Binder design against a DUF427 domain-containing protein from Paracoccaceae

Target sequence: MASDIRIRKVPGRWVVRSDGAVLAETADALELEEDTLAPIILFPREDVAMAFLDAEGREDRALGTTQHFALVDASTTTPAVAWSVETPHADAARLAGHIAFDMRKVTVERL

Starting binder: MEISKEEARKIMKKAPPKEYSSKEILELAKEFGVEDPEIKEVVDGYPVIAYAIAKNGKLYFTVVTKDGEVYRFLIGKIKD

Computed backbone of the complex, before any changes:
């Protein structure tokens, strides 16, 4: 049986914070659900502090070609903090233009 | 006003997202150079959620009221 994914808009105002700083904030978050994996909250790119994210690498994944980003601070660079599906496959088309974050490295929460 | 990425990041760290008293918000706003007098009207006596966020090359001091209204107060434009 093919793997199921679900993408839906979720209610509320969501933020991503790292070391106290807010990296993203939106009222238009999406939730990506894949079978047994924890849900992922994605942020429209225009609602992300992209000035503090540097592109670092791409890879082909099941959902599409994925761009990875590092978080750049004045004194530190934290690799693999965020990613986006740049060329999503048809069943993941809604992810276009959205950024997801690694919740092991940053906090994603609803206000 | 223009600010460096480094200064913007420092400001963002000084205002983590949480509830602040009106006094705390006005003190932070003064520290960050927020000159818009509307902020005094928005925070009128109640704790509210506030934080600094960078969007579209600008740094904003943002206040979210209890009824969910969002007010953004420009701190500065971030240098490339």
């Amino acid at each position: 049986m093919a793997s199921d994914i679900r993408i839906r808009k979720v209610p509320g105002r969501w933020v991503v914070r790292s070391d106290g700083a807010v990296l993203a904030e939106t009222a238009d978050a999406l939730e990506l659900e894949e079978d047994t994996l924890a849900p992922i909250i994605l942020f429209p790119r225009e609602d992300v502090a992209m000035a503090f994210l540097d592109a670092e690498g791409r890879e082909d994944r099941a959902l599409g070609t994925t761009q990875h980003f590092a978080l750049v601070d004045a004194s530190t660079t934290t690799p693999a903090v965020a990613w986006s599906v740049e060329t999503p496959h048809a069943d993941a088309a809604r992810l276009a233009g959205h950024i997801a974050f690694d919740m092991r490295k940053v906090t994603v929460e609803r206000l | 006003m223009e600010i460096s990425k480094e200064e913007a990041r420092k400001i963002m760290k000084k205002a983590p997202p949480k509830e602040y008293s009106s006094k705390e918000i006005l003190e932070l706003a003064k520290e960050f150079g927020v000159e818009d007098p509307e902020i005094k009207e928005v925070v009128d006596g109640y704790p509210v959620i506030a934080y600094a966020i960078a969007k579209n090359g600008k740094l904003y001091f943002t206040v979210v009221t209890k009824d969910g209204e969002v007010y953004r107060f420009l701190i500065g434009k971030i240098k490339d």

All structures and binding outcomes here are computed predictions, and none has been tested by experiment.

1. Problem: A colleague expects R72->L, in the binder's fourth strand, to bind more poorly than the running best, here the starting design. Do the predictions agree? Solution: Yes, predicted binding is worse. Binder R72 forms a salt bridge with target E25, despite lying near the like-charged target R13. Leucine cannot pair with that carboxylate, which may explain the decline, but this candidate's placement is too uncertain for its contacts to be read. R72 stays.

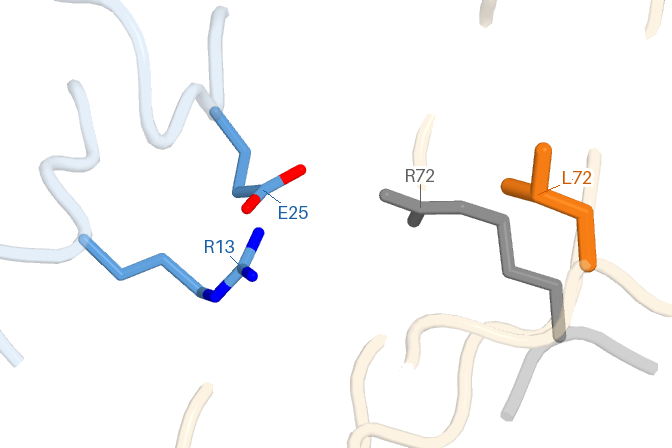
R72->L beside target R13 and E25, with the old side chain gray, the new one orange and target residues blue. These views use one predicted model apiece and draw its polar contacts as dashes; the description keeps to bonds found in a majority of the models.

2. Problem: Does A54->V, in the binder's second strand, outperform the running best? Solution: No, they are predicted to bind alike. Alanine only grazes target A49 and F52, while valine rests against F52, and binder Y51 gains a hydrogen bond to target E25. These additions apparently count for little, and A54 stays.

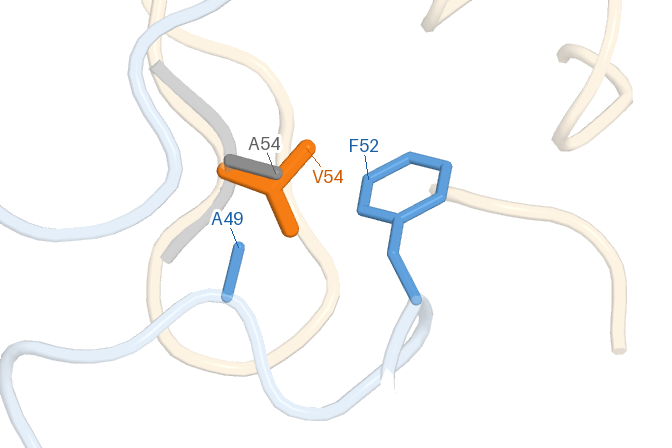
A54->V with target A49 and F52.

3. Problem: Would R9->W, in the binder's first helix, bind better or worse than the running best? Solution: Far better, by prediction. Arginine forms a salt bridge with target D73, whereas tryptophan spreads across target A21, L23, F52, L71 and D73. Binder Y51 gains its hydrogen bond to target E25, and binder K13 loses a salt bridge with target D73. Covering this largely hydrophobic patch with a broad ring probably outweighs the lost charge pairs. W9 enters the running best.

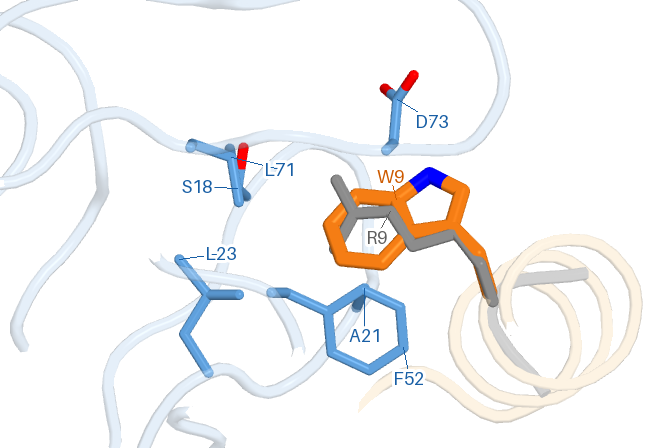
R9->W with target A21, L23, F52, L71 and D73.

4. Problem: Is my colleague right to expect weaker binding from V70->Y, in the binder's fourth strand, than from the running best? Solution: Yes, the modelled binding is weaker. Valine only brushes target R13, while tyrosine lies against it and forms a hydrogen bond. Meanwhile, binder I49 loses contact with target L111. The larger ring may disturb the nearby fit, though the contacts do not settle the cause. V70 stays.

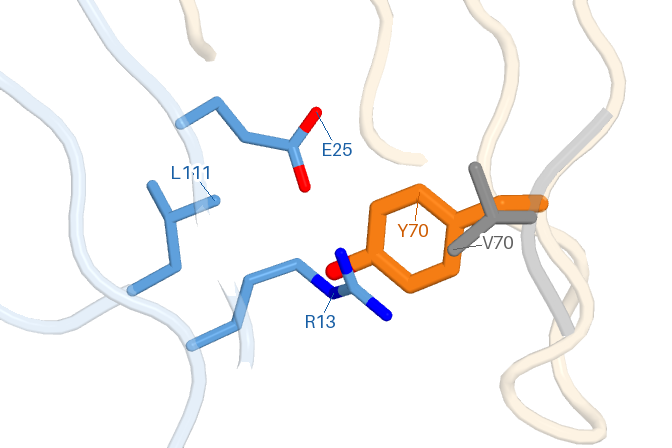
V70->Y with target R13, E25 and L111.

5. Problem: Does G33->N, in a binder loop, improve on the running best? Solution: Yes, it is predicted to bind better. Neither residue makes lasting contact with the target. Elsewhere, binder K55 gains a hydrogen bond to the backbone of target E25. An indirect effect on the binder's shape is possible, but the local contacts offer no explanation. N33 is carried forward.

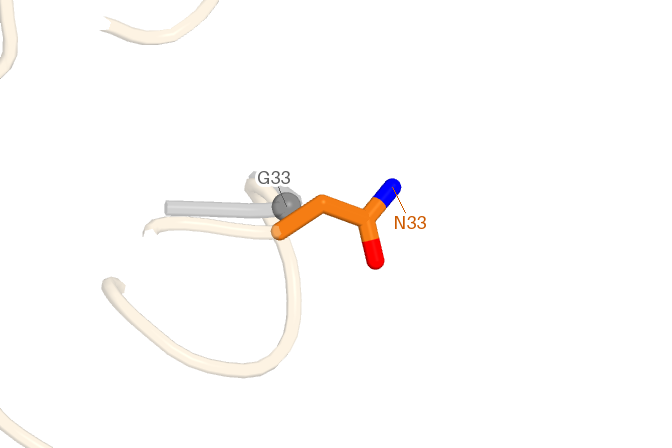
G33->N, with no target residue close enough to be drawn.

6. Problem: Would K13->W, in the binder's first helix, strengthen or weaken binding relative to the running best? Solution: It weakens predicted binding. Lysine forms a salt bridge with target D19, and tryptophan instead leans on target D19 and A21. A bulky ring may be poorly suited to the edge of this acidic loop. The candidate changes both size and charge, so it cannot show that the salt bridge itself matters. K13 stays.

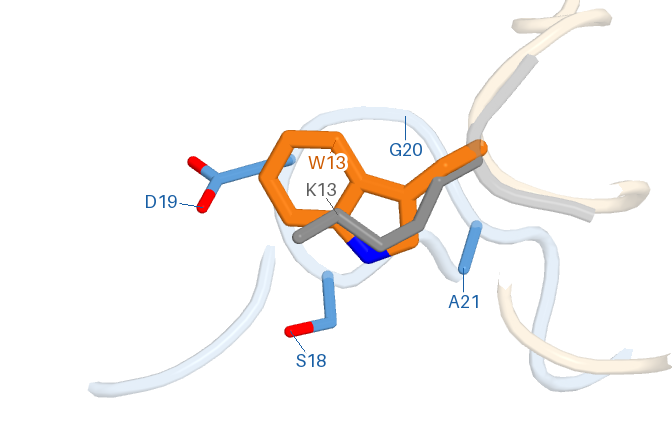
K13->W with target D19, G20 and A21.

7. Problem: My colleague suspects that P17->E, in a binder loop, binds more poorly than the running best. Is that the prediction? Solution: Yes, it fares worse. Proline sits against target R17 and V22. Glutamate forms a salt bridge with that arginine and reaches target L111, but gives up V22, while binder I49 and Y51 both lose contact with L111. Proline's compact, rigid ring probably holds this region in a fit that the new charge pair cannot replace. P17 stays.

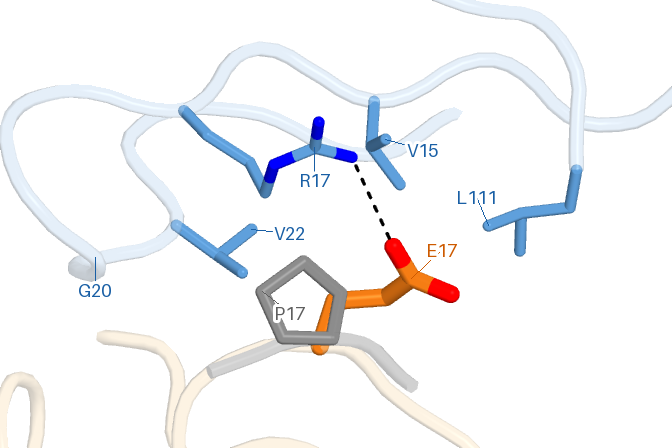
P17->E with target R17, V22 and L111.

8. Problem: Does P17->F, at the same binder position, outperform the running best? Solution: No, its predicted binding is far worse. Phenylalanine contacts target V15, R17 and L111, its backbone hydrogen-bonds to that of target G20, and binder A54 gains contact with target F52. Yet, as with glutamate, position 17 leaves target V22, and binder I49 and Y51 lose target L111. Charged and aromatic replacements both do poorly, suggesting that proline's shape is what matters. It is retained.

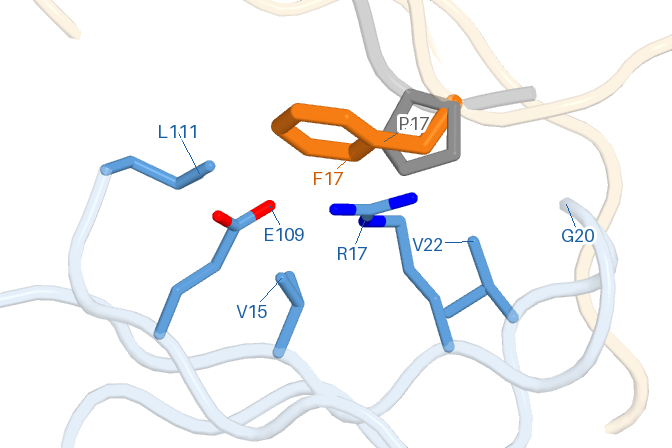
P17->F with target V15, R17, G20, V22 and L111.

9. Problem: Would M12->F, in the binder's first helix, bind better or worse than the running best? Solution: Far worse, in the prediction. Both side chains lie against target A21 and F52, so the contacts do not explain the drop. Flexible methionine may adapt to a space that a rigid ring fits badly. M12 stays.

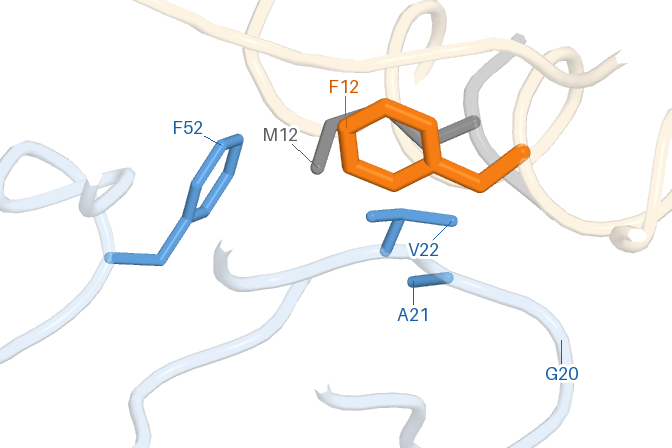
M12->F with target A21 and F52.

10. Problem: A colleague thinks W9->Y, in the binder's first helix, binds more poorly than the running best. Do the predictions bear this out? Solution: No, predicted binding is comparable. Tyrosine keeps target A21, F52 and D73 but no longer reaches L23 or L71, and binder Y51 loses its hydrogen bond to target E25. An aromatic ring over A21 and F52 seems to supply most of the benefit. With no clear gain, W9 stays.

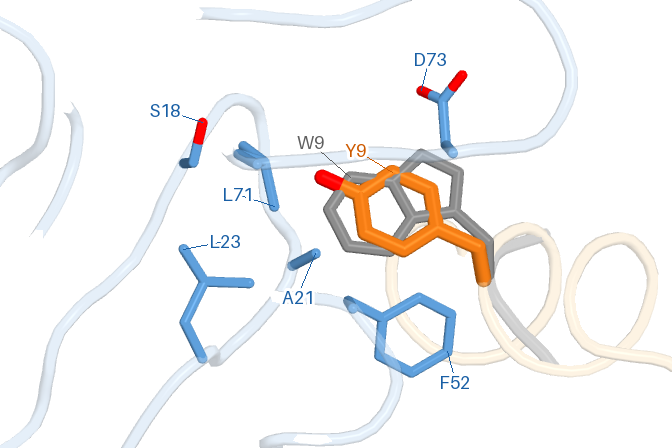
W9->Y with target A21, L23, F52, L71 and D73.

11. Problem: Does K13->E, in the binder's first helix, outperform the running best? Solution: No, the two have similar computed binding. The salt bridge with target D19 disappears, and glutamate only skims target G20 and A21. Since reversing the charge is tolerated, the bridge appears dispensable, and tryptophan's earlier penalty more likely reflects bulk or hydrophobicity. K13 remains.

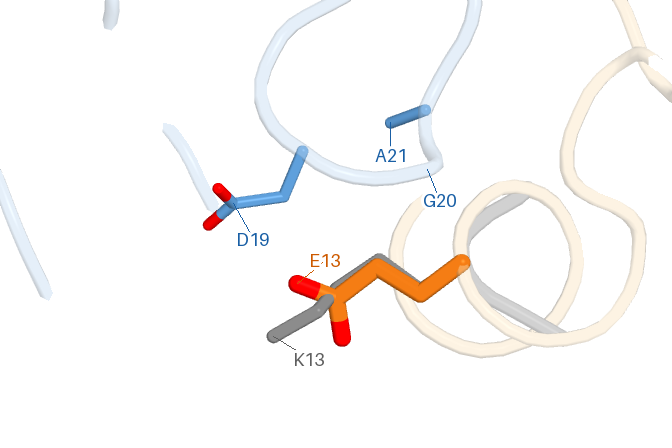
K13->E with target D19, G20 and A21.

12. Problem: Would I53->A, in the binder's second strand, bind better or worse than the running best? Solution: Better, as modelled. Isoleucine contacts target V22, A24 and E25, while alanine keeps only V22. However, binder K5 gains contact with target A51, binder A54 settles against target A49, and binder N56 forms a backbone hydrogen bond with the backbone of target E46. Binder E6 and I49 lose target A74 and L111, respectively. Removing bulk plausibly lets the strand and its following loop seat more closely. A53 joins the running best.

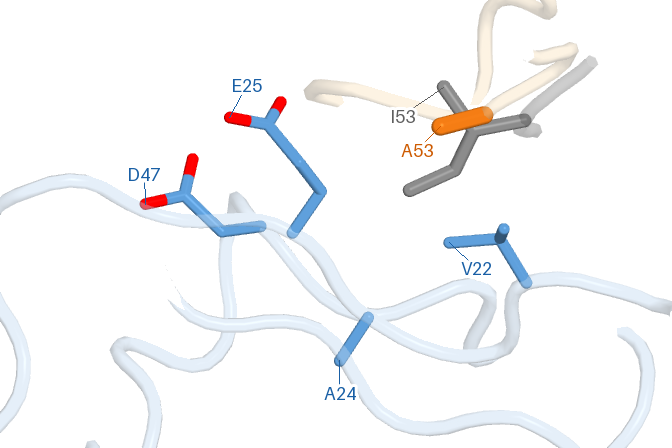
I53->A with target V22, A24 and E25.

13. Problem: My colleague expects W9->R, which restores the binder's original residue, to bind more poorly than the running best. Is that so? Solution: Yes, predicted binding falls. Arginine recovers the salt bridge with target D73 and touches target F52, but gives up A21, L23 and L71. Binder D80 also loses target A51. Together with the tyrosine result, this suggests that the patch prefers an aromatic face to a charge pair. W9 stays.

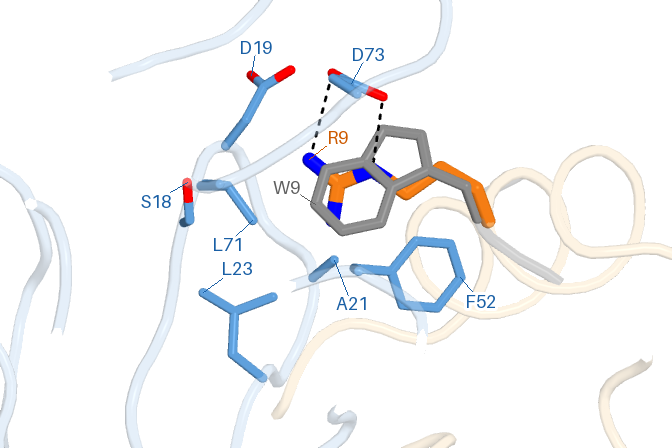
W9->R with target A21, L23, F52, L71 and D73.

14. Problem: Does K5->Y, in the binder's first helix, outperform the running best? Solution: No, it is predicted to underperform. Lysine lies along target A51 and F52 and hydrogen-bonds to the A51 backbone. Tyrosine keeps F52 but turns toward target V72 and D73, bonding to the V72 backbone instead. Binder D80 loses target A51, and binder K55 loses both its salt bridge and its hydrogen bond with target E25. The new attachment may shift the binder away from more useful contacts. K5 stays.

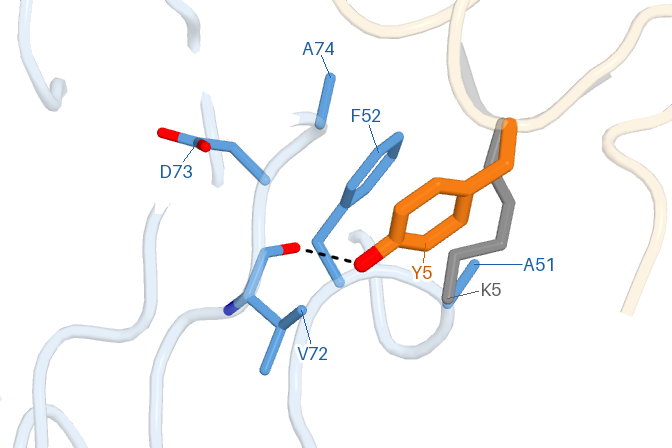
K5->Y with target A51, F52, V72 and D73.

15. Problem: Would I78->L, in the loop near the binder's C-terminus, bind better or worse than the running best? Solution: Worse, according to the prediction. Either side chain makes only glancing contact with target A51 and F52. Elsewhere, binder E6 and I49 regain target A74 and L111, but binder A54 leaves target A49 and binder K55 loses both bonds to target E25. The altered branching may change how the binder's own parts fit together, and so how it sits. I78 stays.

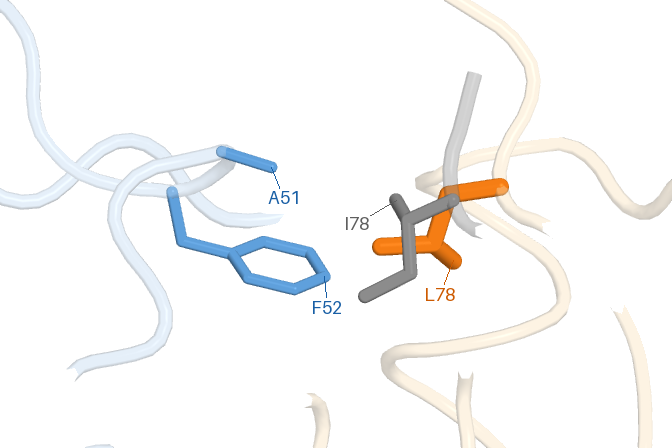
I78->L with target A51 and F52.

16. Problem: Is my colleague right that K55->F, in the binder's second strand, should bind more poorly than the running best? Solution: Yes, predicted binding is far worse. Lysine forms salt bridges with target E25 and D47 and a hydrogen bond to the E25 backbone. Phenylalanine touches the same acidic residues without those bonds. Binder E6 and I49 regain target A74 and L111, but the contacts of binder K5, A54 and N56 with target A51, A49 and E46, respectively, are lost. A positive charge here probably anchors the strand. K55 stays.

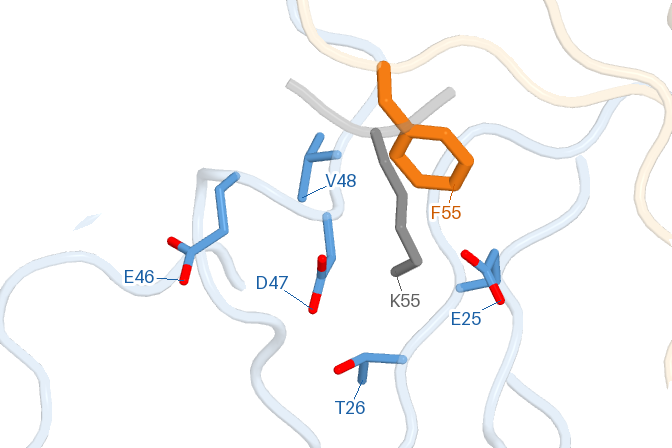
K55->F with target E25, E46 and D47.

The best design overall carries R9->W, G33->N and I53->A. Its interface is modelled with confidence, and its predicted binding is far better than the starting design's.

Final binder: MEISKEEAWKIMKKAPPKEYSSKEILELAKEFNVEDPEIKEVVDGYPVIAYAAAKNGKLYFTVVTKDGEVYRFLIGKIKD

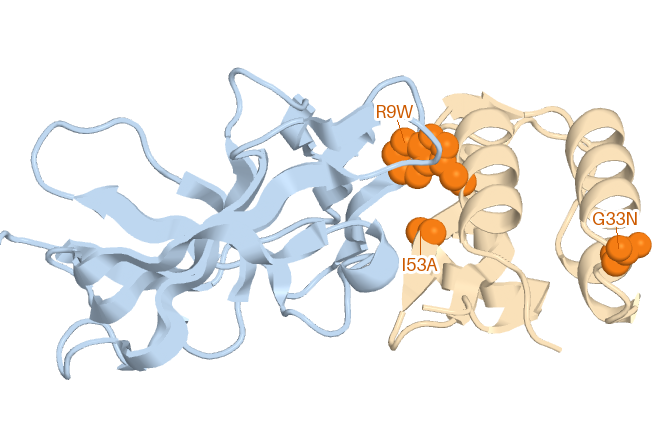
The final complex, with the target pale blue, the binder pale orange and the side chains that differ from the start as orange spheres.

The predictions favor a binder that covers the target's hydrophobic patch around A21 and F52 with tryptophan or tyrosine at position 9 and methionine beside it at 12. For the target's acidic E25 and D47, they favor lysine at binder position 55 and, less certainly, arginine at 72 to pair with E25. Around target V22, compact residues do best, with binder P17 and A53 accompanied by Y51, which also reaches target E25 and L111. Binder K5 suits the backbone of target A51, and binder N33 and I78 are preferred for reasons that seem indirect.

The predictions disfavor the aromatic replacements tried at binder positions 5, 12, 13, 17, 55 and 70, as well as arginine at 9, glutamate at 17 and leucine at 72 or 78. Binder position 13 tolerates either charge, and 54 accepts alanine or valine. A new contact is no guarantee of better predicted binding, so each is best weighed against what the rest of the interface gives up.